Designing a nanobody against a DUF3006 domain

This site posed a problem of mixed chemistry. On a DUF3006 domain-containing protein from Bacillota, a nanobody had to cover both a helix rich in hydrophobic side chains and neighbouring strands and loops dotted with charges. Burying a nonpolar surface is usually favorable, but burying a polar group is costly unless it finds a partner.

Target sequence: MRYIVDRQENGQFLLLGENGDRLLLSPDQINGRAHEGAVVDRSEDGVFTVNLEAEHTLRQEAKDTLQRLFQRSKDS

Starting nanobody: QVQLQESGGGLVQAGDSLRLSCAASGRTSGSAVMGWFRQAPGKEREFVAASWMGTYYRDSVKGRFTISRNNAKNTVYLQMNSLKPEDTAVYYCVAINPWAVVNGDVGDEDAYWGQGTQVTVSS

Modelled complex:
Amino acid sequence: MRYIVDRQENGQFLLLGENGDRLLLSPDQINGRAHEGAVVDRSEDGVFTVNLEAEHTLRQEAKDTLQRLFQRSKDS
Amino acid sequence: QVQLQESGGGLVQAGDSLRLSCAASGRTSGSAVMGWFRQAPGKEREFVAASWMGTYYRDSVKGRFTISRNNAKNTVYLQMNSLKPEDTAVYYCVAINPWAVVNGDVGDEDAYWGQGTQVTVSS
């Protein structure tokens, strides 16, 4: 299960799942150093791990998608 | 039920600054791709700026406009400096489902629009 770190508040991270889940986790509950915009994968055993390669990929995909939306706005 | 409320528009002179605010409530609180579009009379709606996993700007506003967020207040801001008459438009706050952006399939149901705030820049 994949999550995106939305923000950090009071030392905790708000994770948003693709399925709509919202989770609030402490840094100790996440393997690796999380930050705003990080990707965190949950294993079948419930272990949360930062995935830096997935973050890089998602940032590129997000840039591409936003650029397409900007082009549609220009055309319409 | 996502609610977006823009504020901070007004009438200013060329070279002035304005700061627009957009407060979000409901499902987009603290999670949305937030941005600004604008529409001038007789023209098509156009992108201005967006904030999520970085910041994105229309070329004509780079260096003059700055988007920022206060996630604790679920608020996004657009600081507009060195305003020009061609910046005159209704500015709309928009919130977009972040997973729709990642999946590359943003439909009408994935985006929420505010009512707009008028910015008028006289020469």

The structures and all effects on binding here are estimates from a structure prediction model, and none was measured. Residues are numbered sequentially along each chain, without an antibody numbering scheme. Each variant was made from, and compared with, the best design so far, called the baseline.

1. The first edit was Met53 to Tyr, in CDR2. The methionine lay against target Gly37 and Arg59, with a backbone hydrogen bond to the latter. This variant had far higher predicted affinity and became the baseline. Tyrosine hydrogen-bonded to the target's Gly37 backbone and spread across Gly37, Leu58, Arg59 and Ala62. A flat ring with a polar tip plausibly suited this junction of strand and helix, although the pose also shifted, giving CDR1 new hydrogen bonds to target Asp6.

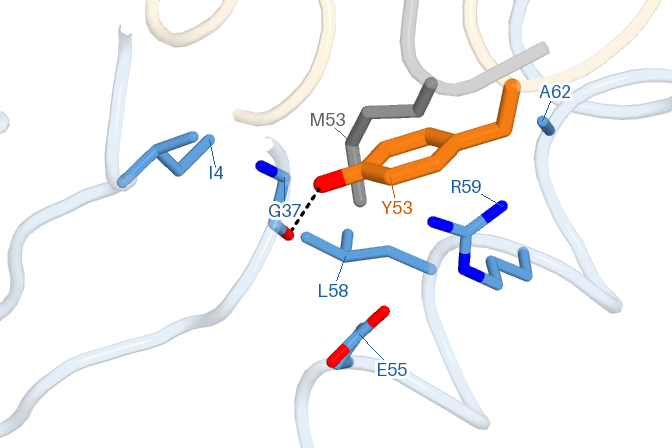
Met53 to Tyr near target Gly37, Leu58, Arg59 and Ala62, with the old side chain gray, the new one orange and target residues blue. Throughout, dashed lines are the polar contacts of just the one model drawn; the discussion ignores those that don't recur across predictions.

2. Gly30 to Arg in CDR1 came with Val102 to Ile in CDR3. The glycine's backbone bonded to target Asp6, and the valine touched target Leu58. This form was predicted to grip more tightly, and both edits were kept. Arginine retained the backbone bond and formed a salt bridge with target Glu36, despite lying near the positive Arg7, while isoleucine stayed on Leu58. The salt bridge is an attractive explanation, but neither edit was tested alone.

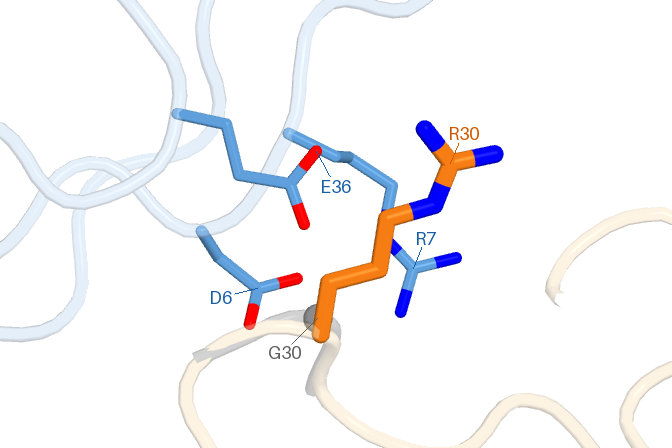
Gly30 to Arg beside target Asp6, Arg7 and Glu36.

3. Tyr53 went back to Met, replacing the ring that bonded to target Gly37 and rested on Leu58 and Arg59. With this edit applied, predicted binding was greatly reduced. Methionine still reached Leu58 and Arg59 but let go of Gly37, suggesting that nonpolar contact with the helix was not enough.

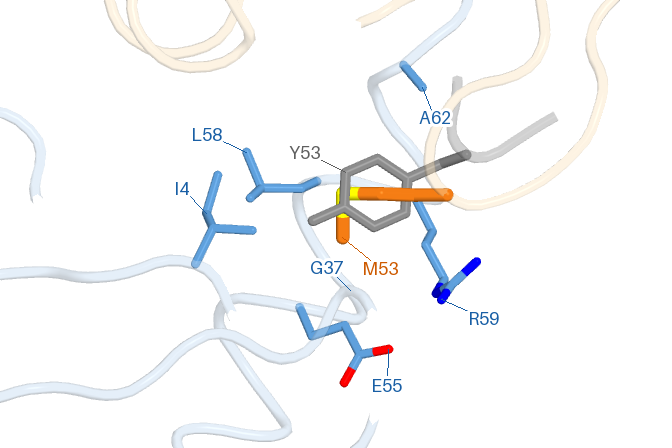
Tyr53 to Met among target Gly37, Leu58 and Arg59.

4. Tyr53 to Trp put a larger aromatic at the same spot, between target Gly37 and the helix. Binding was expected to be much poorer. Tryptophan met Leu58 and Arg59, but the Gly37 bond disappeared and the pose moved. Its hydrogen-bond donor sits differently from tyrosine's, which may explain why one aromatic could not stand in for the other.

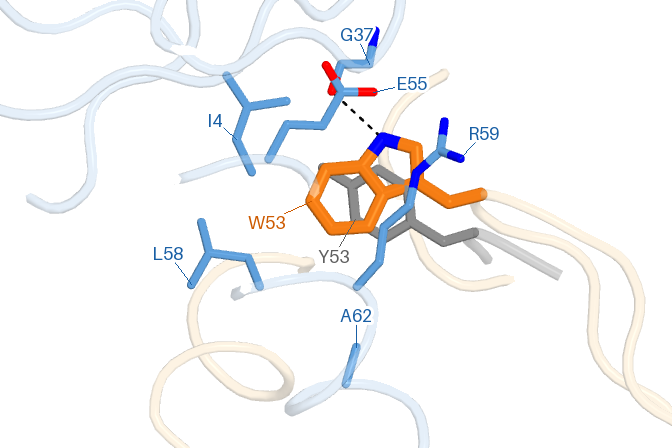
Tyr53 to Trp facing target Gly37, Leu58 and Arg59.

5. Tyr53 to Ile exchanged the partner of target Gly37, Leu58 and Arg59 for a branched hydrocarbon. Predicted affinity was far below the baseline's. Isoleucine contacted target Leu58, Arg59 and Ala62, yet its side chain could offer Gly37 no hydrogen bond, a likely reason for the loss.

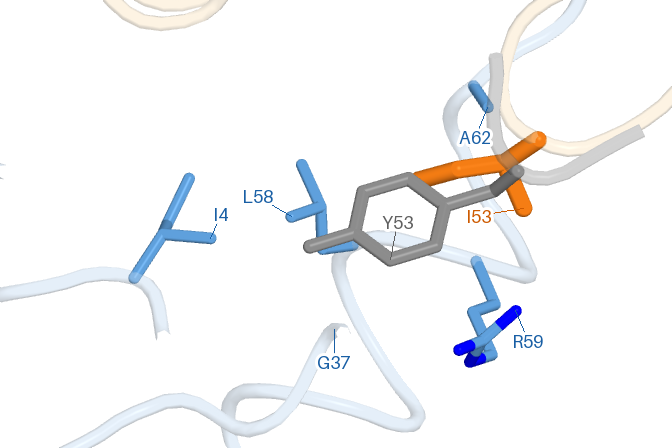
Tyr53 to Ile near target Gly37, Leu58, Arg59 and Ala62.

6. Ile96 to Lys and Gly104 to His both altered CDR3. The isoleucine sat against target Phe70, whereas the glycine had no consistent partner. The modelled grip was much looser. Lysine lay against target Leu69 instead, and histidine only grazed Thr65 and Arg68. Bringing a charge to the helix's hydrophobic face may have been costly, though the two effects could not be separated.

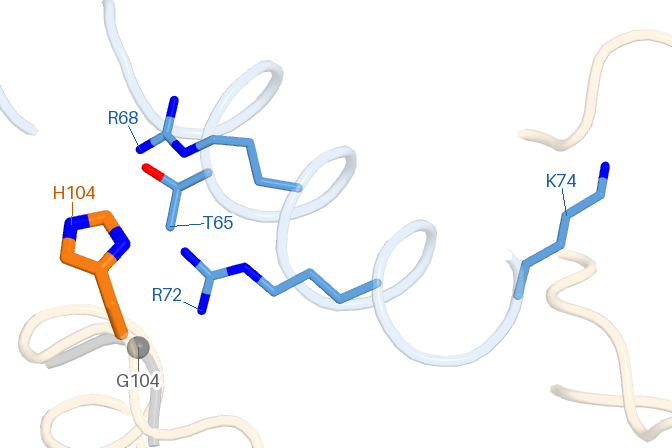
Gly104 to His near target Thr65, Arg68 and Arg72.

7. Trp52 to His was paired with Tyr53 to Met. These CDR2 neighbours covered target Ala62 and Leu66, and Gly37, Leu58 and Arg59, respectively. With both applied, computed binding fell sharply. The pose shifted, histidine kept only Leu66, and methionine kept only Arg59. Since Met53 alone had already fared badly, this said little about histidine.

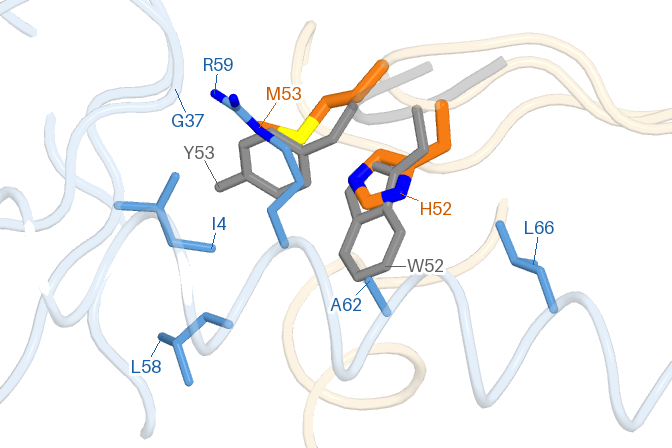
Trp52 to His and Tyr53 to Met, with target Gly37, Arg59, Ala62 and Leu66.

8. Ser29 to Met in CDR1 accompanied Gly104 to Gln in CDR3. The serine hydrogen-bonded to target Asp6, and the glycine made no lasting contact. Binding was predicted to be better, so this became the baseline. Methionine settled on target Leu16. Glutamine bonded to the backbone of target Thr65 and Leu69, while its own backbone bonded to Arg72. Either the new nonpolar contact or these bonds at the far end of the helix could have supplied the gain.

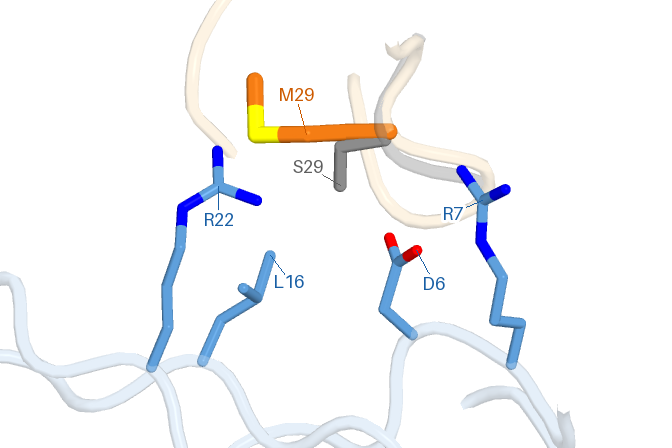
Ser29 to Met near target Asp6 and Leu16.

9. Ser31 to Trp was combined with Tyr53 to Asp. The CDR1 serine held target Asp6 through both backbone and side chain, and the tyrosine spanned target Gly37, Leu58 and Arg59. Predicted affinity was far lower. Tryptophan touched target Ile4, Asp6, Gly37 and Arg59, and aspartate formed a salt bridge with Arg59. These gains apparently could not repay the lost side-chain hydrogen bonds to Asp6 and Gly37.

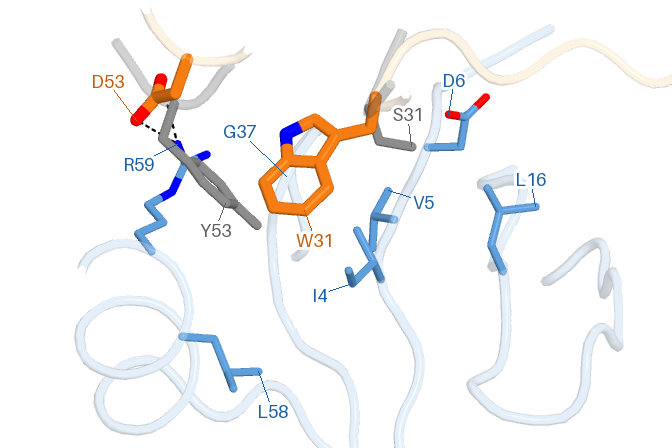
Ser31 to Trp and Tyr53 to Asp, with target Ile4, Asp6, Gly37 and Arg59.

10. Arg30 to Ser and Gln104 to Gly shortened the residues that paired with target Glu36 and bonded to the helix backbone, respectively. This form was predicted to grip less tightly. Serine kept the backbone bond to target Asp6 but had no salt bridge, and glycine merely brushed target Arg72. The lost polar links probably mattered, though their shares remained unknown.

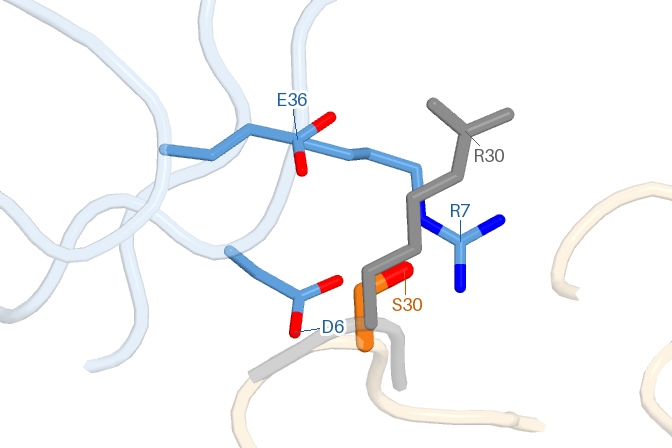
Arg30 to Ser beside target Asp6, Arg7 and Glu36.

11. Tyr53 to Gln and Gln104 to Asn changed the side chains bonded to target Gly37 and to target Thr65 and Leu69. With these applied, binding was expected to be greatly reduced. Gln53 bonded to target Arg59 instead, and Asn104 touched Thr65 without hydrogen-bonding. Both replacements were polar but shorter, so they may have lacked the reach for the original partners.

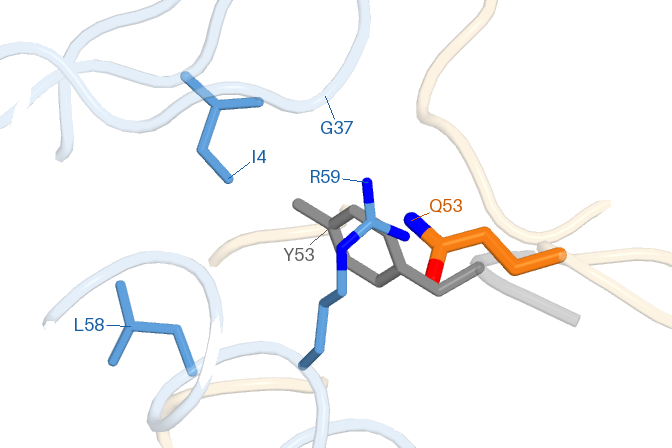
Tyr53 to Gln near target Gly37, Leu58 and Arg59.

12. Tyr56 to Arg in CDR2 came with Trp99 to Glu in CDR3. The tyrosine lay on target Ala62, Lys63 and Leu66. The tryptophan covered target Arg2, Tyr3, Ile4, Gly17 and Glu18 and bonded to the Leu16 backbone. Predicted binding was much poorer. Arginine left Ala62 and bonded to target Gln67, while glutamate touched only Leu16 and Gly17. Losing the indole's broad cover was a likely cause, though arginine may have contributed.

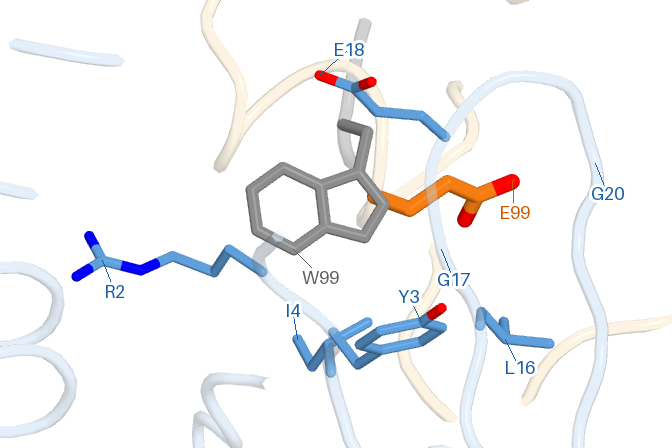
Trp99 to Glu among target Arg2, Tyr3, Ile4, Leu16, Gly17 and Glu18.

13. Ser31 to Asp was made alone, where the serine's hydroxyl and backbone both bonded to target Asp6. Computed affinity was far lower than the baseline's. The backbone bond survived, but the side-chain bond did not. Like tryptophan earlier, aspartate failed to replace the hydroxyl's bond, and it presumably added repulsion by facing another carboxylate.

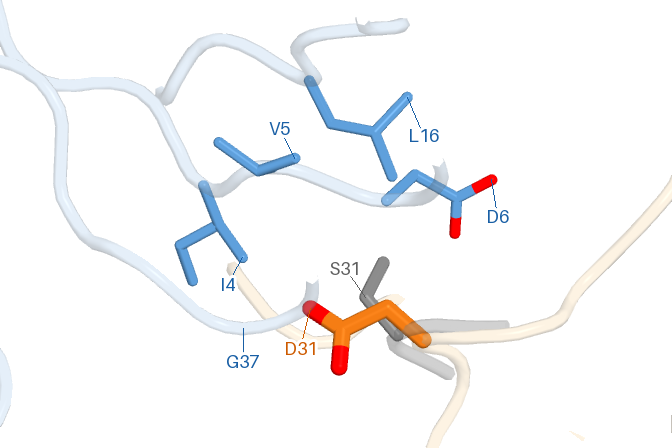
Ser31 to Asp next to target Asp6.

14. Ala50 to Lys joined Tyr53 to Asn in CDR2. The alanine lightly touched target Leu66 and Phe70, and the tyrosine linked target Gly37 to the helix. The predicted grip was far weaker. The complex could not be modelled reliably, so there were no contacts to explain the result. Crowding a charge against hydrophobic residues and removing the tyrosine were both plausible causes.

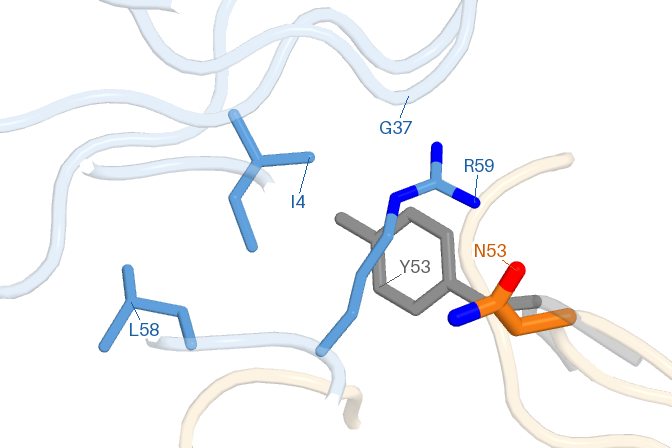
Tyr53 to Asn, with target Gly37, Leu58 and Arg59.

15. Trp99 to His and Val106 to Met were both in CDR3. The tryptophan lay across the target's strands and bonded to Leu16, while the valine touched target Leu69. With both applied, modelled binding dropped steeply. Histidine contacted only target Glu18 and Gly20, and methionine met Ser73 instead of Leu69. The smaller ring probably could not cover the strands, but the valine's departure may also have counted.

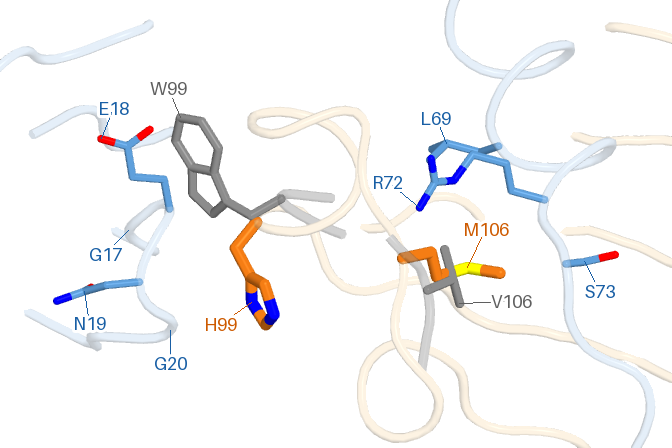
Trp99 to His and Val106 to Met, with target Glu18, Gly20, Leu69 and Ser73.

16. Arg30 to Lys was paired with Tyr53 to Arg. The original arginine bridged to target Glu36, and the tyrosine engaged target Gly37, Leu58 and Arg59. Binding was expected to be much poorer. Lysine made no salt bridge, and Arg53 preserved the Gly37 hydrogen bond but rested only on Leu58. That bond alone therefore did not secure the result, and the missing ring or salt bridge could each have been responsible.

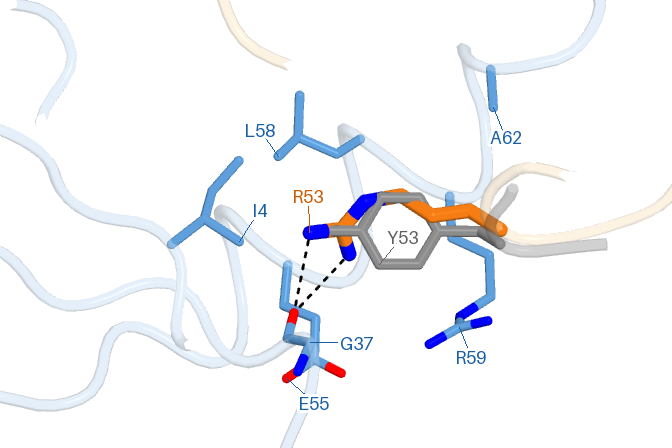
Tyr53 to Arg near target Gly37, Leu58 and Arg59.

17. Tyr56 to Met replaced the CDR2 ring lying on target Ala62, Lys63 and Leu66. Predicted affinity was lower. Methionine touched the same residues, so its own contacts did not explain the decline. Elsewhere, binder Tyr53 lost target Leu58 and binder Gln104 lost its bond to target Thr65, hinting that a flexible chain steadied the interface less well.

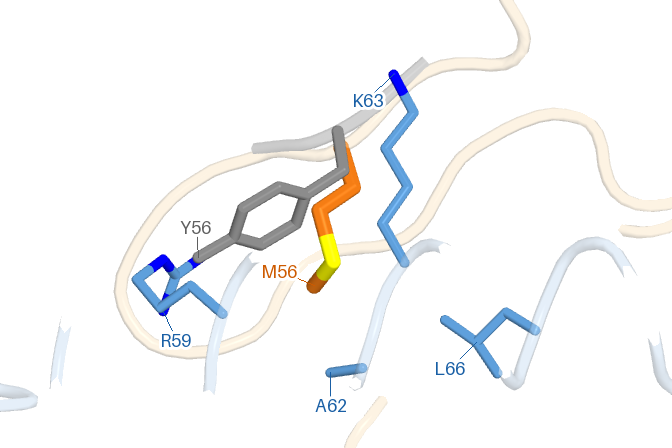
Tyr56 to Met near target Ala62, Lys63 and Leu66, with the old binder laid onto the new pose.

18. Tyr56 to His put a smaller ring against the same target Ala62, Lys63 and Leu66. This form was predicted to grip about as tightly, and the baseline was retained. Histidine kept those contacts. Taken with the methionine result, this suggested that a flat ring mattered more here than tyrosine's hydroxyl.

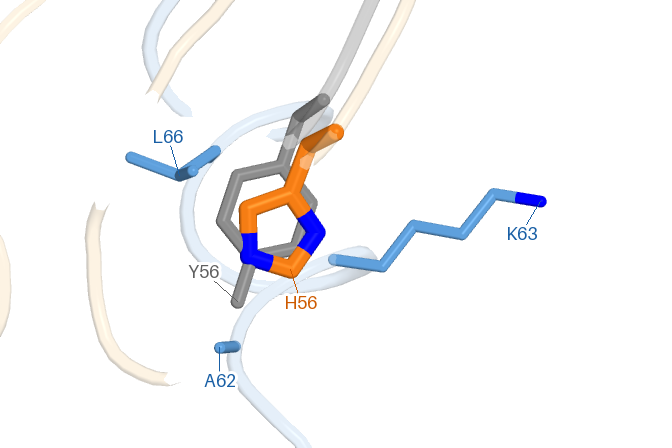
Tyr56 to His against target Ala62, Lys63 and Leu66.

The best design overall was variant 8, carrying Ser29 to Met, Gly30 to Arg, Met53 to Tyr, Val102 to Ile and Gly104 to Gln. Its interface was modelled with confidence, and its predicted binding was far better than that of the start.

Final nanobody: QVQLQESGGGLVQAGDSLRLSCAASGRTMRSAVMGWFRQAPGKEREFVAASWYGTYYRDSVKGRFTISRNNAKNTVYLQMNSLKPEDTAVYYCVAINPWAVINQDVGDEDAYWGQGTQVTVSS

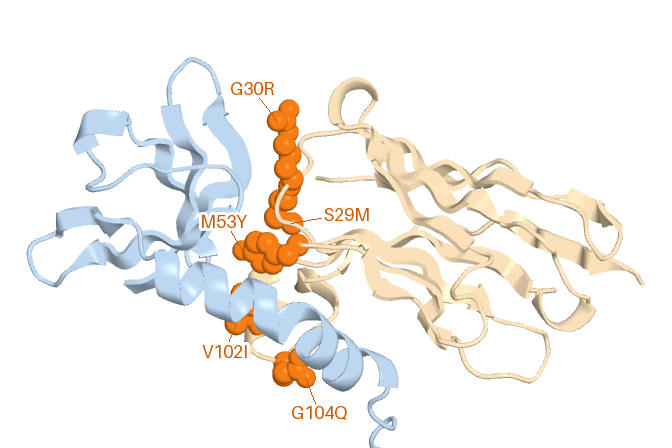
The whole final complex, with the target pale blue, the binder pale orange and side chains that differ from the start as orange spheres.

For this target, the predictions most clearly favored tyrosine at binder position 53, combining a ring against target Leu58 and Arg59 with a hydrogen bond to the Gly37 backbone. They also favored a small hydroxyl at binder 31 facing target Asp6, and a flat ring, tyrosine or histidine, at binder 56.

Paired edits gave less certain support for tryptophan at binder 99 across the strands, arginine at 30 reaching target Glu36, glutamine at 104 along the helix backbone, and methionine at 29 on target Leu16. In the final model, binder Trp52, Ile96, Val101, Ile102 and Val106, with framework Phe37 and Phe47, covered the helix's hydrophobic face.

The predictions argued against replacing binder Tyr53, placing an acid opposite target Asp6 and, more tentatively, shrinking binder Trp99 or bringing lysine near target Leu66 and Phe70. They favored nonpolar cover for the helix, with polar side chains long enough and suitably shaped to reach specific partners around it.